# Shaping a nanobody against a Thermosporothrix ester cyclase

The target is an ester cyclase from Thermosporothrix. The site spans helices and loops, mixing hydrophobic side chains with acidic and other polar groups.

Target sequence: MSSKAVVSQLVEAWNADDMVRFYDCFAEQCVFHSLEDFGLPPTLAGYRQIISAFVAGFSERRMTLLELVAQDERVAVLVREEGRHTGPWQGIAPTNKRVQFEEAAFYRLAHGKIVEWRLVANPAQLLHQLHS

Starting nanobody (VHH) sequence: QVQLQESGGGLVQPGGSLRLSCAASGSVFRINSMGWYRQVPGKERELVATIYRNGDTVFADSARGRFTISRGNAKNTVYLQMNNLKPEDTAVYYCWSFSFASGGGETWGQGTQVTVSS

Predicted structure:
């Protein structure tokens, strides 16, 4: 299975709200570099904590691939995330606002699983939408 | 578990300044963000300012340009510098923190009164 196909399956699982399939794309020992920015360990367990919080906070979630570049075991994507703020997020009570923001993610694959993940994002972009 | 201790409230004249402090203790390495909310009696708490672990800040419109939020050297203390205070800034100010880890959650301080009156 190509590296591109695994990342495409990740996006499909997200859009289907199939969190079991979503997390199955990651190796148990996957390194999640960017989680320190959220006070979380760089592990799948840390990733589950922030993803579960986001899923609880936003309904009607959709990830749209804007750009995808793949070479060998590495994939980089630019995505647009959308959702509606119907639960708490970072302590902010639900506002019912629709939100939209972009993120870039970098994946490394081994044996059909993601073994390394890095996020480049502007988390203030989402938070400004909720507070405005 | 995180605990928050506030200080710095008081009475000031319009146009004056105050600096609020909040010291966090306990599992402080797990804190994602800290900040300040305020509450006027009979109204809901409203955001004043938040500072995130990565240094990003968010301000309510009423605070932008007059208030600043910063971290102390130990990163366990957060300051709210309030300048050009107006009577409508009178409220109880609460320190607040949020963590994603261990079930996620908010922690609140006990509140400190800020009164802007001549």
């Amino acid at each position: 299975m190509s590296s591109k196909a695994v990342v495409s399956q990740l996006v499909e699982a997200w859009n289907a709200d199939d969190m079991v399939r979503f997390y199955d794309c990651f190796a148990e020992q996957c390194v999640f570099h960017s989680l320190e920015d959220f006070g979380l360990p760089p592990t799948l367990a840390g990733y589950r904590q922030i993803i579960s919080a986001f899923v609880a906070g936003f309904s009607e979630r959709r990830m749209t691939l804007l750009e995808l570049v793949a070479q060998d075991e590495r994939v980089a994507v630019l995505v647009r995330e959308e959702g509606r703020h119907t639960g708490p997020w970072q302590g902010i009570a639900p506002t019912n606002k629709r939100v939209q923001f972009e993120e870039a993610a970098f994946y490394r694959l081994a044996h059909g699983k993601i073994v390394e993940w890095r996020l480049v994002a502007n988390p203030a972009q989402l938070l400004h939408q909720l507070h405005s | 578990q995180v605990q928050l201790q506030e200080s710095g409230g008081g009475l000031v004249q319009p146009g004056g300044s105050l600096r609020l402090s909040c010291a966090a203790s306990g599992s402080v390495f797990r804190i994602n963000s800290m900040g300040w909310y305020r509450q006027v009696p009979g109204k809901e708490r409203e955001l004043v300012a938040t500072i995130y672990r990565n240094g990003d800040t968010v301000f309510a419109d009423s605070a932008r340009g007059r208030f600043t939020i910063s971290r102390g050297n130990a990163k366990n203390t957060v300051y709210l510098q309030m300048n050009n205070l107006k009577p409508e800034d009178t409220a109880v100010y609460y320190c607040w923190s949020f963590s994603f880890a261990s079930g996620g959650g908010e922690t609140w301080g006990q509140g400190t009164q800020v009164t802007v009156s001549s």

All structures and binding effects described here come from computation rather than measurement. Numbering runs sequentially along each chain and follows no antibody scheme. Every mutation is in the binder, and each candidate is compared with its parent, the best design so far.

## CDR3 and the neighboring loops

What does F100M do in CDR3, where the phenylalanine nestles among target F38, L40, I50, A53, W89 and Q90? Predicted affinity falls sharply. The candidate has no reliable binding pose, so its contacts are unknown. A flexible methionine probably fills this largely hydrophobic pocket less well than a broad, rigid ring.

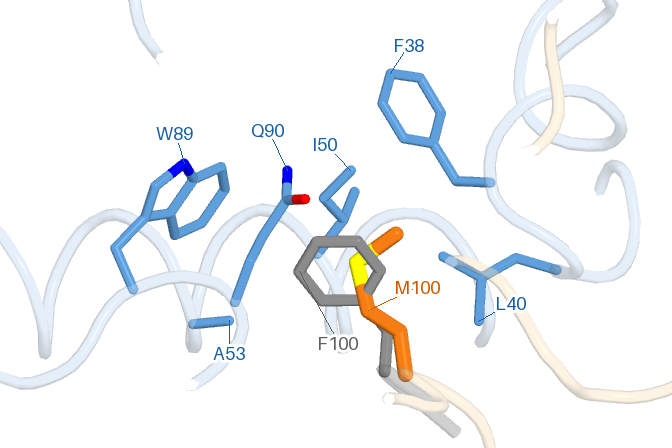
F100M laid onto the parent's pose, with the old side chain gray, the new one orange, and target F38, L40, I50, A53, W89 and Q90 blue. Throughout, dashed lines are the polar contacts of just the one model drawn; some don't hold up in repeat predictions, and the text doesn't count them.

How does R53K+F100V+A101L fare? Besides the pocket residue, it changes binder R53, which hydrogen-bonds to the target's E36 backbone and lies along D37, F38 and G39, and binder A101, which grazes target L40 and Q49. There is a large fall in predicted affinity, and no dependable complex emerges. Valine may be too small for the pocket, though the other mutations could share the blame.

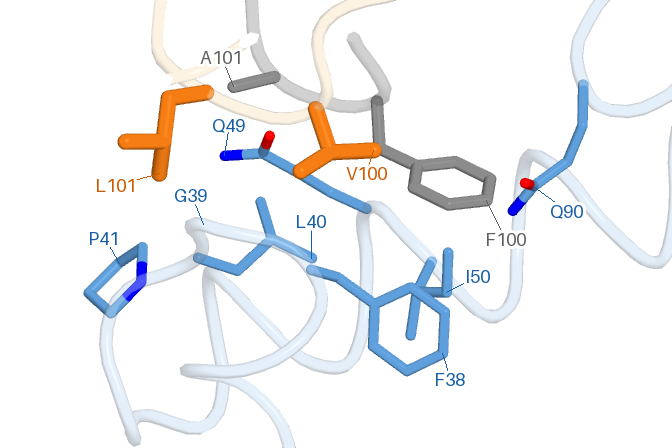
F100V and A101L beside target F38, G39, L40, P41, Q49, I50 and Q90.

What about R30Y+Y52T+F98L, with one mutation in each CDR? Binder R30 brushes target G39, binder Y52 rests on target L127, and binder F98 covers target Q90 and G91. Predicted affinity falls steeply, leaving the binder's placement uncertain. Removing two aromatic contacts at once is a plausible cause.

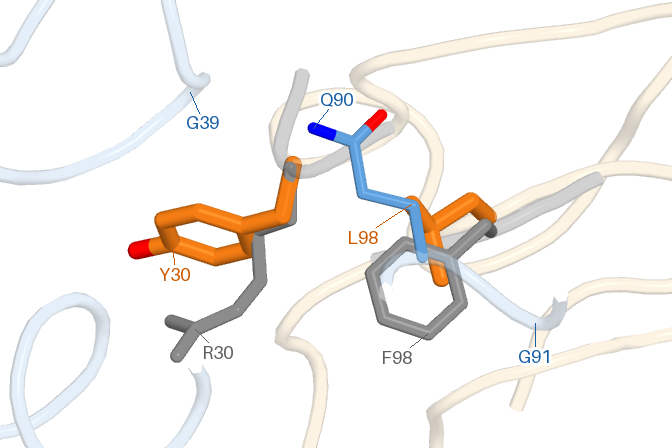
R30Y and F98L laid onto the parent's pose, with target G39, Q90 and G91.

What happens with S33D+A101D+S102D? These small residues make only light contact: binder S33 with target Q90, binder A101 with target L40 and Q49, and binder S102 with target Q49. Predicted affinity falls far below the parent's, and the candidate cannot be placed with confidence. Three new carboxylates may be costly to strip of water, especially at a site that already has acidic residues.

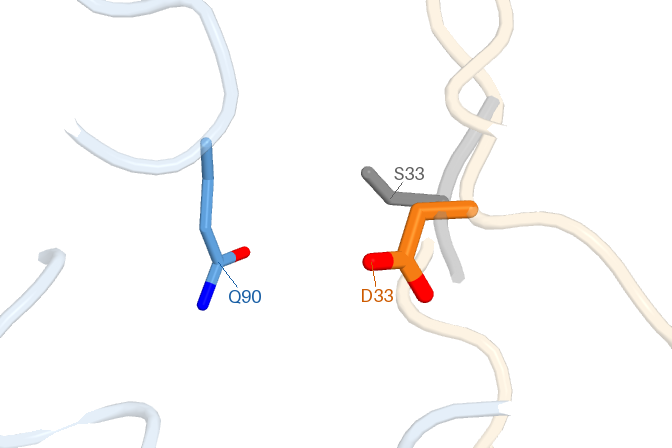
S33D laid onto the parent's pose near target Q90.

Does F29S matter in CDR1, where the ring just reaches target G39? Predicted affinity is essentially unchanged, and the parent stays. Serine makes no consistent target contact, suggesting that this ring contributes little.

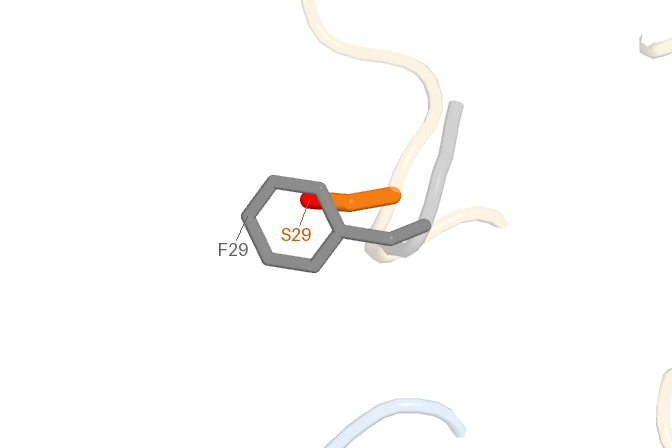
F29S, with no target residue close enough to be drawn.

What comes of N32T+F98L+F100T? Binder N32 hydrogen-bonds to target Q90, while the two rings cover target Q90 and G91 and fill the pocket. The fall in predicted affinity is large, with no trustworthy pose to inspect. Losing both rings probably hurts, but their effect cannot be separated from that of N32T.

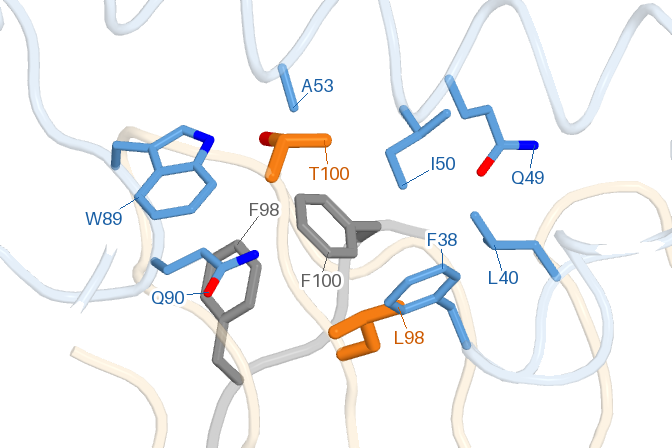
F100T and F98L with target F38, L40, Q49, I50, A53, W89 and Q90.

How does R30S+N54L+F98W compare? Binder R30 skims target G39, binder N54 lightly meets target D37 and P123, and binder F98 lies over target Q90 and G91. Predicted affinity rises, and this candidate becomes the parent.

Binder S30 only grazes target F38 and G39, but binder L54 now presses against target D37. Binder W98 keeps the old ring's partners, while binder E106 loses its close packing against target G91. Leucine's firmer contact or tryptophan's broader face could explain the gain, though no candidate isolates either.

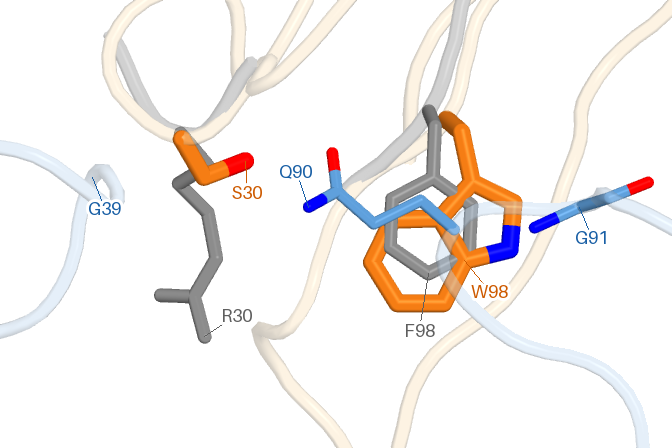
F98W and R30S with target G39, Q90 and G91.

## CDR2 and the hydrophobic pocket

What does R53T+D56L+V58Q do to CDR2? Binder R53 runs along target E36 to G39, binder D56 sits against target A124, and binder V58 meets target H131. Predicted affinity falls heavily, and the bound arrangement is unresolved. Threonine lacks arginine's reach and its positive charge near target E36 and D37, which may account for part of the loss.

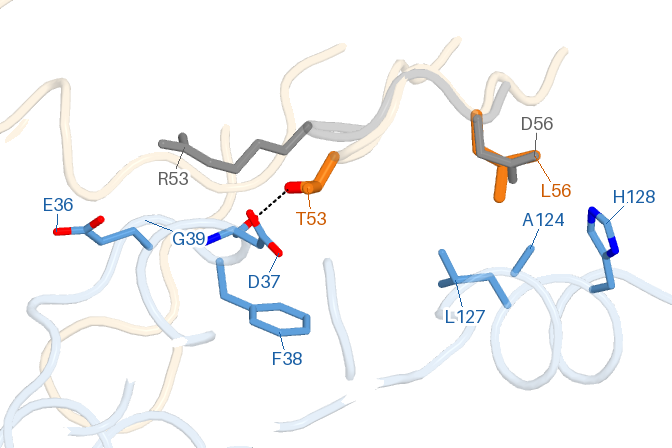
R53T and D56L with target E36, D37, F38, G39, A124, L127 and H128.

How does F100M behave in this parent, where the ring occupies the same pocket? Predicted affinity falls, though less severely than it does in the starting design. Methionine still reaches target L40, I50, A53, W89 and Q90 but loses target F38, whose backbone gains a hydrogen bond from binder N32. That bond apparently cannot make up for the lost aromatic packing.

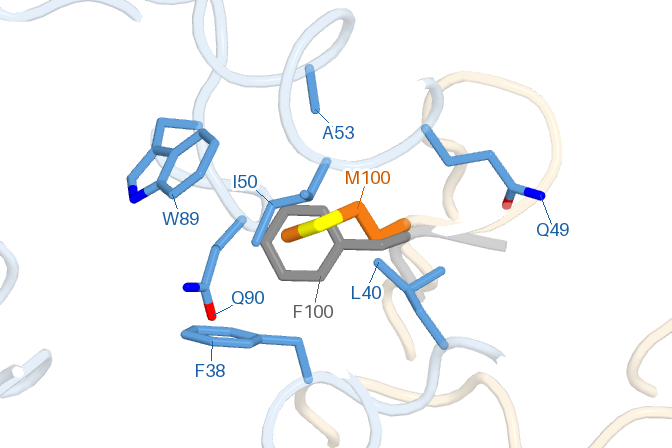
F100M among target F38, L40, Q49, I50, A53, W89 and Q90.

What follows from the larger side chains of S33I+L54W+S102Q? Binder L54 rests on target D37, and the serines brush target Q90 and Q49, respectively. Predicted affinity falls a long way. Yet binder I33 now packs against target Q90, binder W54 spreads over target D37, F38 and P123, and binder W98 adds target W89, while binder Q102 still only skims target Q49. These contacts do not explain the loss, and they show that touching more of the target need not help.

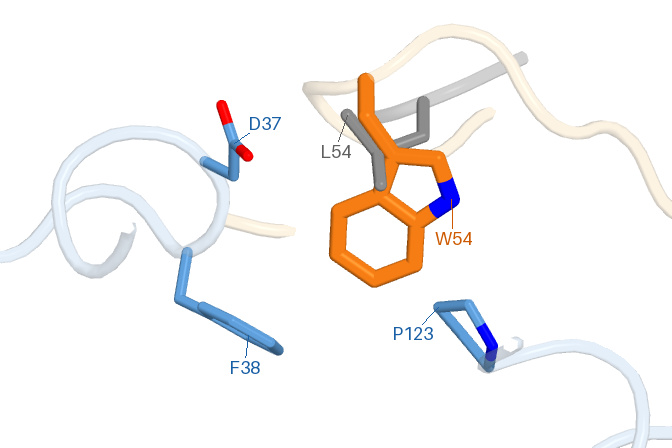
L54W beside target D37, F38 and P123.

Where does R53D+F100Y+S102R lead? It replaces the arginine bonded to the target's E36 backbone, the ring in the pocket and the serine grazing target Q49. A steep fall in predicted affinity results, without a reliable pose. Aspartate may be repelled by target E36 and D37, and tyrosine may bury an unpaired hydroxyl, but neither is tested alone.

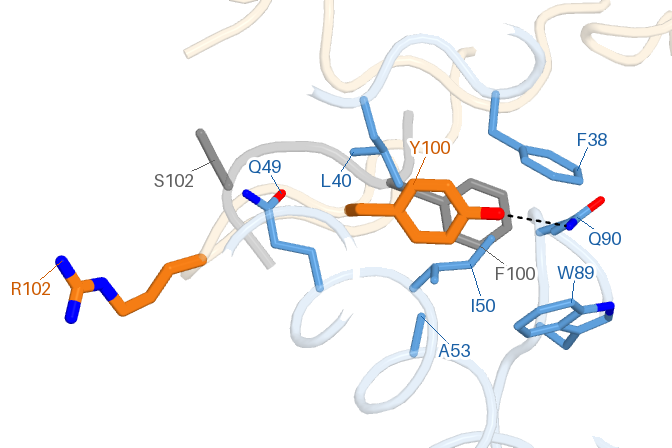
F100Y and S102R with target F38, L40, Q49, I50, A53, W89 and Q90.

## The rim beside the target's glycines

What is the effect of E106D, which shortens a CDR3 side chain that only just reaches target G91? Predicted affinity holds about level, so the parent is kept. Aspartate has no lasting target contact, while the backbone of binder S102 gains a hydrogen bond to target Q49. These changes may be minor, or they may offset each other.

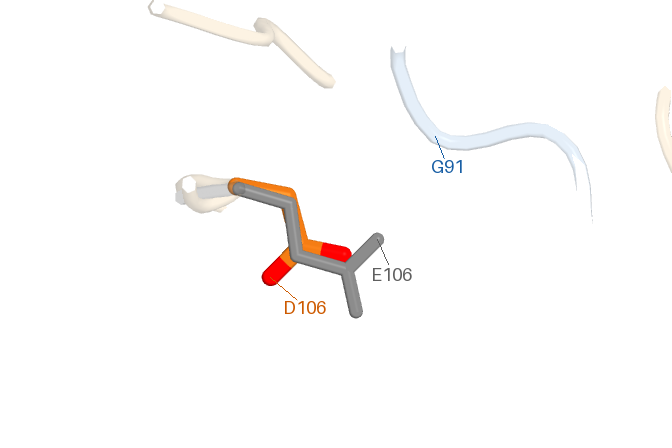
E106D near target G91.

And F29P, at the ring that brushes target G39? Predicted affinity hardly moves, and the mutation is not carried forward. Proline makes the same glancing contact. Since serine is also tolerated, this position seems to ask little of its side chain.

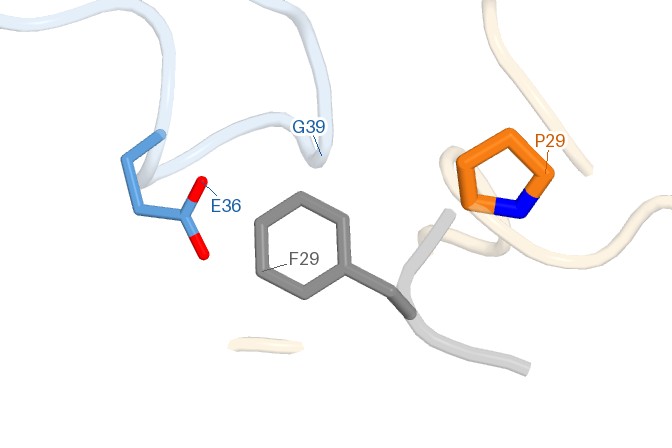
F29P near target E36 and G39.

## CDR2 along the target's C-terminal helix

What does Y52V change? In this parent, the tyrosine lies against target Q90 and L127 and hydrogen-bonds to target H131. Predicted affinity falls. Valine loses the hydrogen bond and scarcely reaches the other two residues, so it is probably too short to bridge the target's loop and helix.

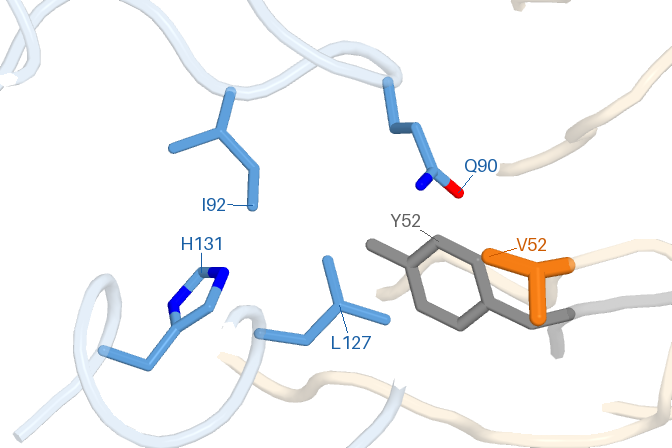
Y52V with target Q90, I92, L127 and H131.

How does D56L fare alone, replacing the aspartate against target A124? Predicted affinity stays about the same, and the parent remains. Leucine keeps that contact and adds target L127, to no evident benefit. This suggests that the earlier loss with R53T+D56L+V58Q stems from one or both of the other mutations, or from the combination.

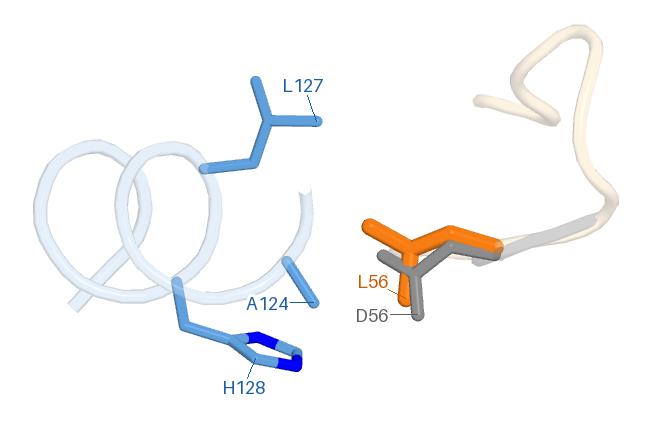
D56L beside target A124, L127 and H128.

What happens with V58H, where the valine leans on target H131? Predicted affinity rises, and the mutation is kept. Histidine meets the same target residue, so no new partner explains the gain. Its flat, polar ring may fit against the target's histidine better than branched valine does.

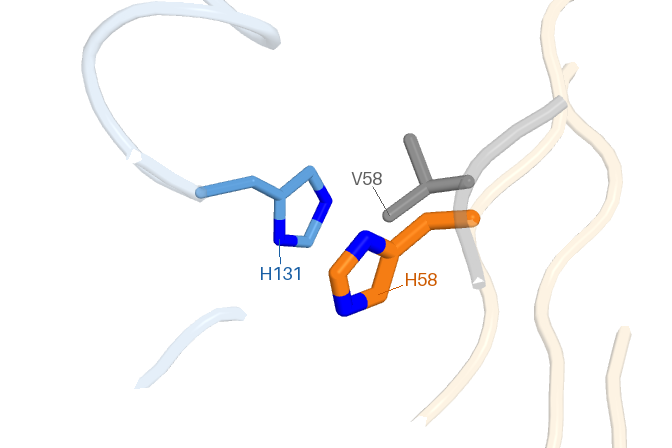
V58H beside target H131.

## The interface as a whole

The best design carries R30S+N54L+V58H+F98W. Its predicted affinity is far above that of the starting nanobody, and its interface is modelled with moderate confidence.

Final sequence: QVQLQESGGGLVQPGGSLRLSCAASGSVFSINSMGWYRQVPGKERELVATIYRLGDTHFADSARGRFTISRGNAKNTVYLQMNNLKPEDTAVYYCWSWSFASGGGETWGQGTQVTVSS

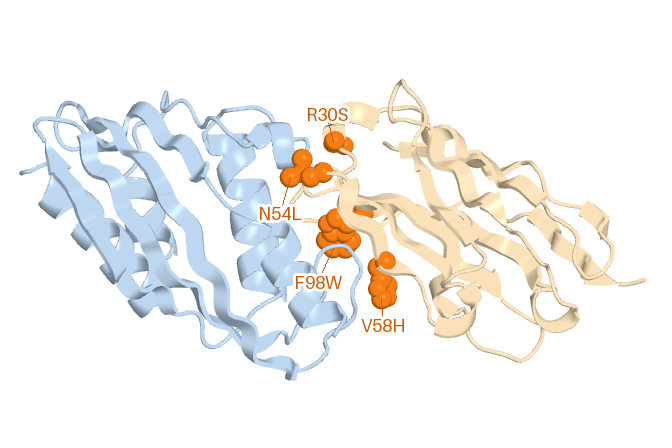
The final complex, with the target pale blue, the binder pale orange and the side chains that differ from the start as orange spheres.

What does this target want from a binder? In CDR3, the predictions favor phenylalanine at position 100, filling the pocket formed by target F38, L40, I50, A53, W89 and Q90. Beside it, binder W96 and W98 lay broad rings over target Q90 and G91, although the former is never varied and the latter arrives with other mutations.

In CDR2, they favor tyrosine at 52 to span target Q90, L127 and H131, and histidine at 58 against target H131. Arginine at 53 appears worth keeping for its hydrogen bonds to the backbone of target E36 and D37, though it is only ever replaced in combinations. Binder L54 rests on target D37 and P123. Binder D56 hydrogen-bonds to target H128 in the final model, but leucine serves about as well in the preceding parent.

Binder positions 29 and 106 tolerate the substitutions tried. The predictions argue against giving up the rings at 52 and 100, making positions 33, 101 and 102 acidic together, or adding bulk at 33, 54 and 102 together, even when that creates more contact.